# Side-chain recognition of a spore coat protein U/FanG domain

The target is a spore coat protein U/FanG domain-containing protein from Pseudomonadota.

Target sequence: MRLSTAALAAILAAAPAAAAEIDNVRSLDLEVRGRIAEHCAMGSAGDMDFGDITRPGLAVTAQLQLDCNVPFTMSIKALNGGLAHAQMPMGQGPYAGTLPYNIGVRMPIRRPQAATLSKEFESRQLLSGPAFSTNEGIATEGMTLAINLGTASGEAGLLAGNYSETITITITPN

Starting minibinder: MKNIKVKEKEKEKEFEKNGKKYTLKIKKREIIDLDTGEIIKEEVKELYDEDGRLLTAEFSFYRLMRLQ

Folding the sequences together gives this model.
């Protein structure tokens, strides 16, 4: 007479394992949820509108993507230290060739409580690439740049023509 | 309705220095206003080590404007 060995194996495997696995699953779920990977990313700006920059006191804001869950240092460097005329950045006669601006940074941080990191610079100060730390804070909710155009130094205003600037923002995790 | 042209480009480069492997990711975007000739250029550079950790990231913003 052949015994039903398959019936013995099926009974033993099904019943005890299912009951034990339910209790262990609740325990394991708590342990897995405690793991958070480091990440840090900075993205492009959204819409930026500088408006009519020939008017004194013009203010423009831009929202930059920033999602960094580790502390970091940020630096801001400008190529020209002002919005510079392509041919005559030093000006010509009574006309100025470079328009100064101020730049403000507002960055929501958590340390672990929420706070806002704020820094302001004159455009000329950006030539040296000033840097600042989040001081153990993290920034996962982007940042705001606020740019306020100043006034031309020349008696007659700005030279007509093409003007440019490059602003570089660098982050380095600590 | 604005009359603009948008160009986007992405690159990824791997290289070695002093026996260590690095990855450089570059994203570029250029926006041209076809009516005024004004230009915006954006560039994001991210440098990673061989463990996938970010060593540095740069966001560069260029603006070319005409003033009358």
């Amino acid at each position: 007479m052949r015994l039903s060995t398959a019936a013995l194996a099926a009974i033993l495997a099904a019943a005890p394992a299912a009951a034990a696995e339910i209790d262990n699953v609740r325990s394991l779920d708590l342990e897995v949820r405690g793991r958070i990977a480091e990440h840090c990313a900075m993205g492009s700006a959204g819409d930026m509108d500088f408006g009519d920059i020939t008017r004194p006191g013009l203010a423009v804001t831009a929202q930059l993507q920033l999602d960094c869950n580790v502390p970091f240092t940020m630096s801001i460097k400008a190529l020209n230290g002002g919005l510079a005329h392509a041919q005559m950045p030093m000006g010509q006669g009574p006309y100025a060739g470079t328009l100064p601006y101020n730049i403000g940074v507002r960055m929501p941080i958590r340390r672990p409580q929420a706070a806002t990191l704020s820094k302001e610079f004159e455009s000329r100060q950006l030539l040296s690439g000033p840097a600042f730390s989040t001081n153990e804070g993290i920034a996962t909710e982007g940042m705001t740049l606020a740019i306020n155009l100043g006034t031309a130094s020349g008696e007659a205003g700005l030279l007509a023509g093409n003007y440019s600037e490059t602003i570089t923002i660098t982050i380095t995790p600590n | 309705m604005k009359n603009i042209k948008v160009k986007e480009k992405e690159k990824e480069k791997e290289f070695e220095k002093n026996g260590k492997k690095y990855t450089l990711k570059i994203k570029k975007r250029e926006i041209i206003d076809l009516d005024t000739g004004e230009i915006i250029k954006e560039e994001v550079k991210e440098l990673y080590d061989e463990d996938g950790r970010l060593l540095t990231a740069e966001f560069s913003f260029y603006r070319l404007m005409r003033l009358q």

All structures and binding effects described here are computed predictions, not experimental measurements.

## Trial 1

E42I and L67I on the binder raise predicted binding over the starting design. Binder E42 rests against target S44, whereas I42 meets the nonpolar target residues M48 and F50. Binder I67 keeps the leucine's backbone hydrogen bonding to target G161 and its contact with Y163, and also reaches L158. Either added hydrophobic contact could explain the gain. Both mutations enter the template, the best design so far, on which each next trial is built.

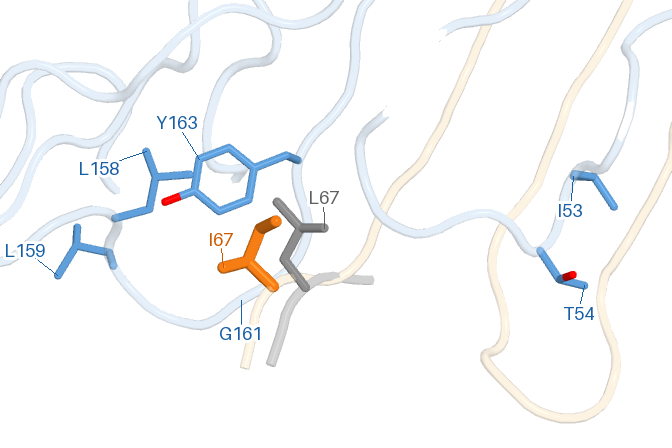
Binder L67I near target L158, G161 and Y163, with the old side chain gray, the new one orange and target residues blue. Throughout, dashed lines are the polar contacts of just the one model drawn; some don't hold up in repeat predictions, and the text doesn't count them.

## Trial 2

Relative to the template, R29K and A57L make the binder a better predicted partner for the target. Binder K29 retains the arginine's hydrogen bond to the target A45 backbone and adds one to that of M48. Binder L57 preserves backbone pairing with target I171 while lying against A41, M42 and I171, plausibly filling space that alanine leaves empty.

Elsewhere, binder E10 and K27 gain hydrogen bonds to the target backbone, while T56 and S60 lose their bonds to the target. Both mutations are kept, though their contributions cannot be separated.

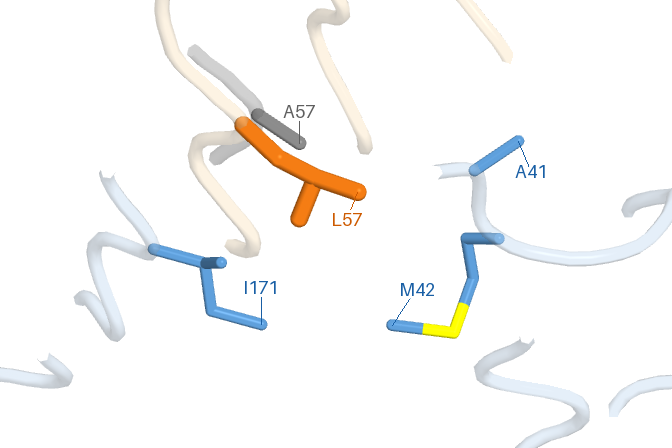
Binder A57L beside target A41, M42 and I171.

## Trial 3

According to the prediction, E10K, I32L, Y62V and I67L make the binder far worse at holding the target. No reliable complex emerges. In the template, binder E10 hydrogen-bonds to the target A45 backbone, Y62 touches target S164, I67 touches target L158 and Y163, and I32 has no stable contact. Reversing the charge at position 10 may cost its bond, whereas leucine at 67 already permits a complex in the starting design. The template stands.

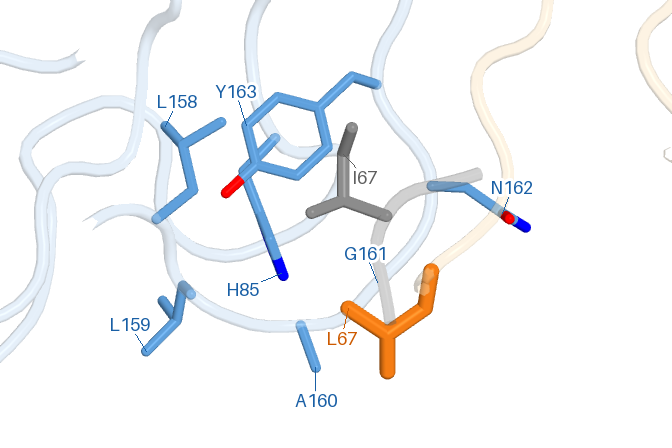
Binder I67L overlaid on the template's pose, near target L158, G161 and Y163.

## Trial 4

K11E and S60T on the binder send predicted binding far below the template's, leaving no dependable pose. Binder K11 has no persistent contact with the target, and S60 only grazes target I167 and T168. The contacts do not explain the loss, and neither mutation is kept.

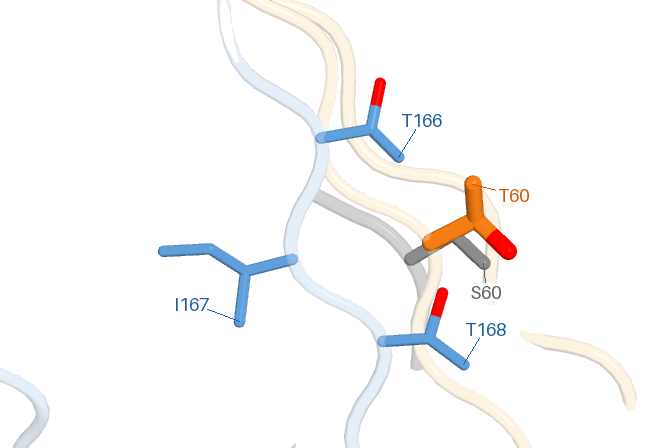
Binder S60T overlaid on the template's pose, beside target T166, I167 and T168.

## Trial 5

Compared with the template, L54F and F61L yield a much poorer predicted binder, and its pose moves. Binder F61 sits among target F50, V60, I147 and I167. L61 instead touches target L83, and its backbone partner changes from I167 to E165, suggesting that the binder strand slips along the target. Binder position 54 trades target C40 and P173 for M42 and I171, and binder E10 and K27 lose their hydrogen bonds. The smaller leucine may anchor the strand less well. The pair is dropped.

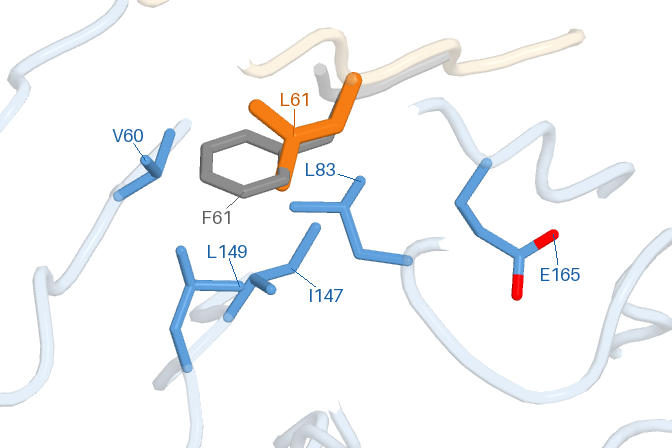
Binder F61L near target V60, L83 and E165, with the old binder overlaid on the new pose.

## Trial 6

The prediction has T56M and F61L making the binder far worse at holding the target than the template, with no settled pose. Binder T56 only brushes target T170 to T172, whereas F61 occupies a hydrophobic pocket. A second loss involving F61L suggests that the pocket needs the ring's bulk, although this mutation is never tested alone. The template is unchanged.

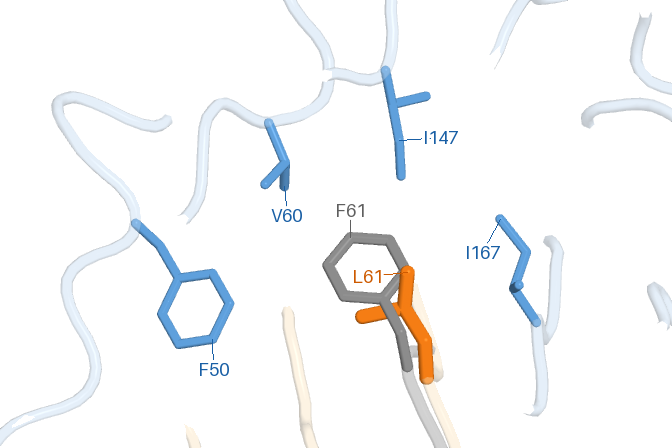
Binder F61L overlaid on the template's pose, among target F50, V60, I147 and I167.

## Trial 7

L54F and R66N on the binder lower predicted binding sharply against the template. The pose changes: binder position 54 leaves target C40 and P173 for M42, and position 66 exchanges glancing contact with target G161 and N162 for equally faint contact with A160. Binder E10 again loses target S44 and A45. Which mutation drives the movement is unclear, and both are set aside.

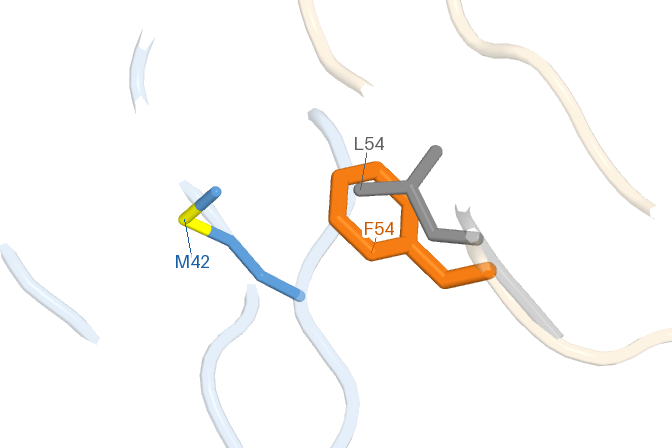
Binder L54F beside target M42, with the old binder overlaid on the new pose.

## Trial 8

Relative to the template, V44L, E58R, F59E and L64V give a far weaker predicted binder, with no credible complex. In the template, binder V44 touches target M42 and M48, E58 touches target T168, and L64 scarcely meets the target. Binder F59 nestles against target L64, L145 and I169. F59E is the likeliest cause, since burying a carboxylate among aliphatic side chains strips away its water without compensation. None is retained.

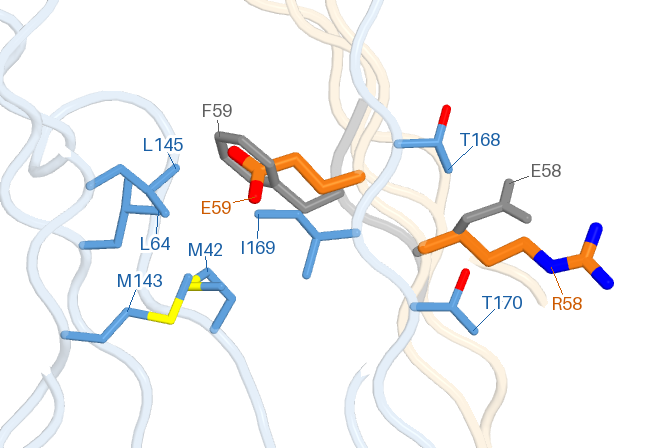
Binder F59E and E58R overlaid on the template's pose, near target L64, L145, T168 and I169.

## Trial 9

By the prediction, K27R, L57E, Y62E and L64V leave the binder much less able to hold the target than the template. No trustworthy pose is found. L57E puts a charge where leucine covers target A41, M42 and I171, a probable mismatch. Binder K27's hydrogen bond to the target M42 backbone and binder Y62's contact with target S164 are also at stake, while binder L64 is peripheral. The template remains.

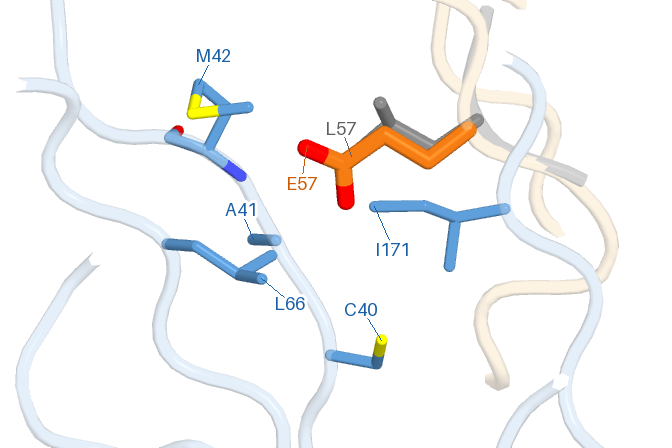
Binder L57E overlaid on the template's pose, near target A41, M42 and I171.

## Trial 10

E12I and R66N on the binder bring predicted binding far under the template's, and the placement becomes uncertain. Binder E12 makes no lasting target contact, and R66 only skims target G161 and N162. R66N has now accompanied two large losses, but these sparse contacts offer no explanation. Both mutations are discarded.

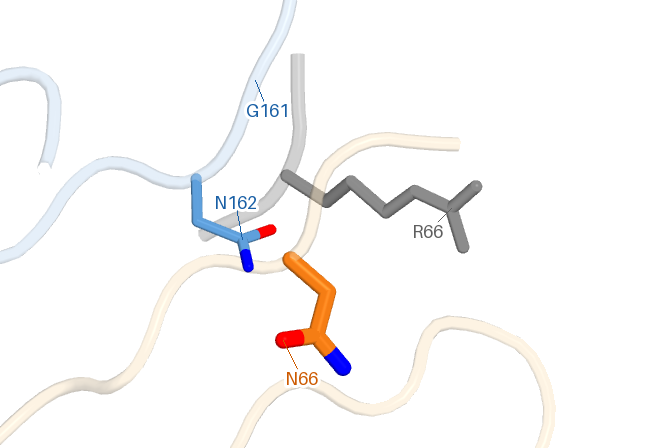
Binder R66N overlaid on the template's pose, beside target G161 and N162.

## Trial 11

Against the template, E58R and M65F produce a much poorer predicted binder that lacks a reliable pose. Binder M65 fits against target L83 and L149 while its backbone pairs with Y163, and a rigid ring may not fit where flexible methionine does. E58R, which reverses a charge beside target T168, also features in trial 8 and could contribute. Neither is adopted.

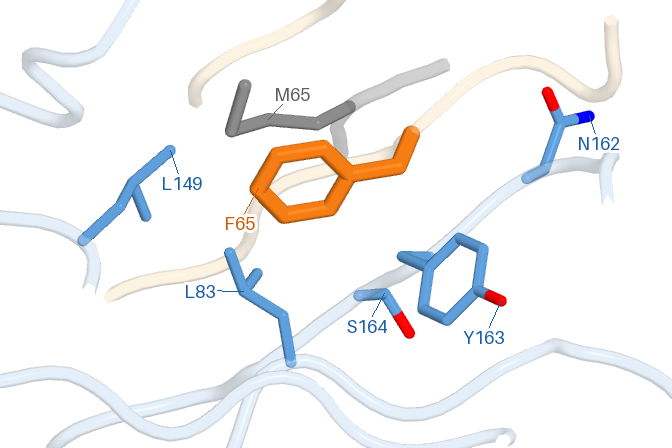
Binder M65F overlaid on the template's pose, near target L83, L149 and Y163.

## Trial 12

According to the prediction, K28I and R63S make the binder far worse at holding the target than the template. Binder position 28 loses its faint contact with target A45. The backbone at binder position 63 pairs with target Y163 instead of E165, a two-residue slip like that of trial 5, and binder E10 loses its contacts. Serine favors β-strands less than arginine does, which may contribute, but the contacts do not reveal the cause. The template stays.

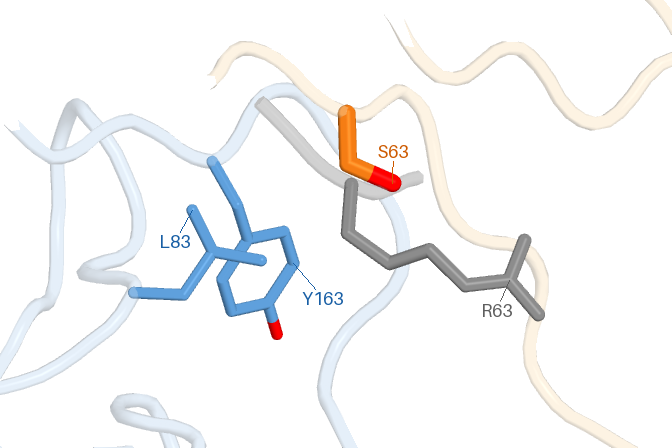
Binder R63S near target L83 and Y163, with the old binder overlaid on the new pose.

## Trial 13

I32V, L54F, T56M and S60T on the binder lift predicted binding above the template's. Binder F54 keeps the leucine's contacts with target C40 and P173, extends to H39, V70, I171 and T172, and forms a backbone hydrogen bond with E38. Binder M56 lies against target T170 and T172, which threonine only brushes. Binder T60 remains marginal and V32 has no consistent contact, while Y48 gains target H39 and L57 gains target C40.

Broader packing around positions 54 and 56 plausibly explains the gain. L54F, T56M and S60T each appear in earlier losses, so their effects seem to depend on the accompanying mutations. All four join the template.

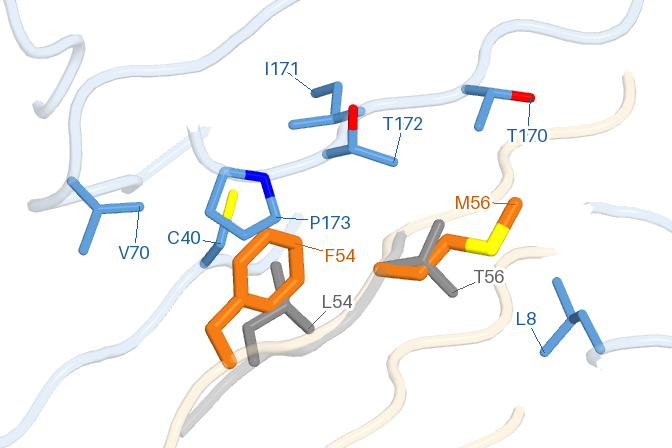
Binder L54F and T56M near target C40, V70 and T170 to P173, with the old binder overlaid on the new pose.

## Trial 14

Relative to the new template, L24V and L57D make a far poorer predicted binder, with no dependable pose. Binder L24 has no regular target contact, but L57 covers target C40, A41, M42 and I171. Aspartate is short, charged and poorly suited to strands. Together with trial 9, this suggests that position 57 needs a nonpolar side chain. Neither mutation is kept.

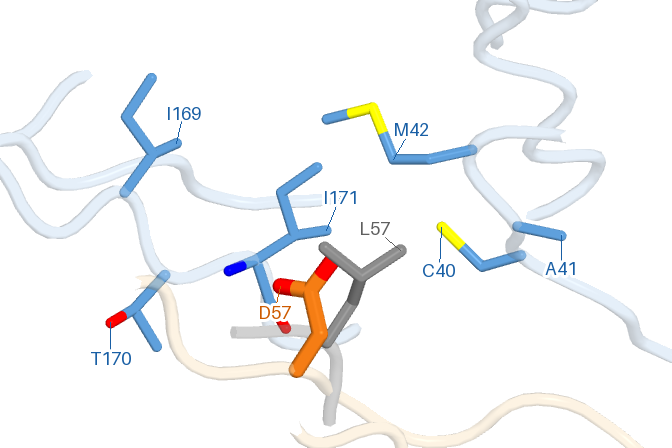
Binder L57D overlaid on the template's pose, near target C40, A41, M42 and I171.

## Trial 15

The prediction finds that L57M and F59Y make the binder worse at holding the target than the template. Both positions keep their backbone pairing, but binder M57 loses target C40 and A41, and binder Y59 exchanges target L145 for M48. Binder E8 and E10 also lose contact with target A45. Leucine's branching may fill its site better, and tyrosine's hydroxyl may suit a nonpolar pocket poorly. The template is retained.

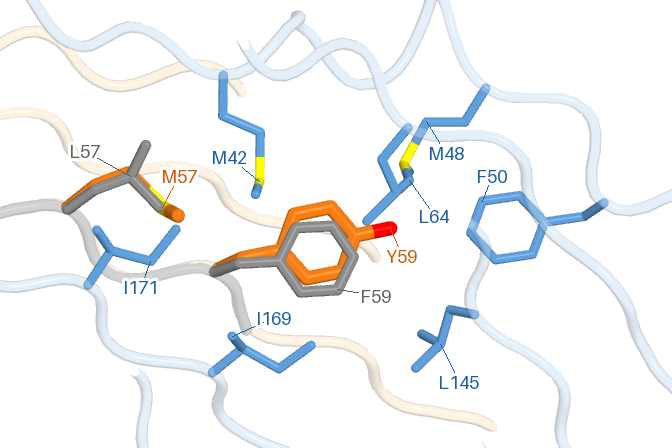
Binder F59Y and L57M near target M42, M48, L64, L145, I169 and I171.

## The resulting design

The best design is that of trial 13, carrying R29K, I32V, E42I, L54F, T56M, A57L, S60T and L67I. Its interface is modelled with confidence, and its predicted binding is far better than at the start.

Final sequence: MKNIKVKEKEKEKEFEKNGKKYTLKIKKKEIVDLDTGEIIKIEVKELYDEDGRFLMLEFTFYRLMRIQ

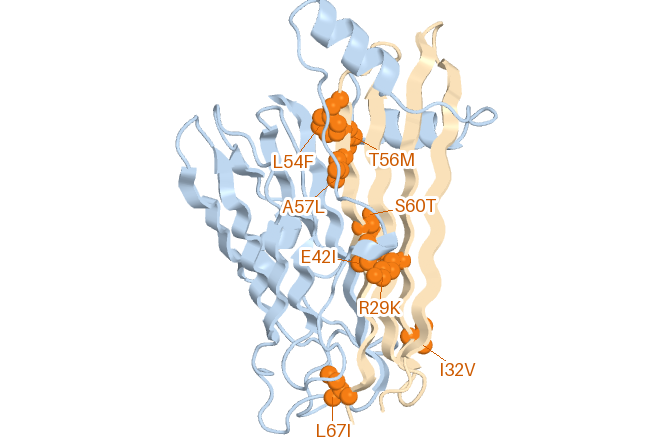
The final complex, with the target pale blue, the binder pale orange and side chains that differ from the start shown as orange spheres.

## What this target wants

The predictions favor a binder strand running antiparallel to target G161 through I171, paired through the backbones of binder positions 57, 59, 61, 63, 65 and 67. Hydrophobic side chains appear to anchor it: branched L57, aromatic F59 and F61, flexible M65 and aliphatic I67. Binder F54 and M56 extend the packing near target P173, and I42 meets target F50. Polar binder residues E10, K27 and K29 hydrogen-bond to the target backbone between G43 and M48.

The predictions disfavor combinations that put acids at binder positions 57 or 59, shrink F61, place a ring at 65 or shift the strand's register. Replacing binder E58, R63 or R66 also accompanies large predicted losses, for less evident reasons. Because every trial combines mutations, these preferences for individual positions remain inferences.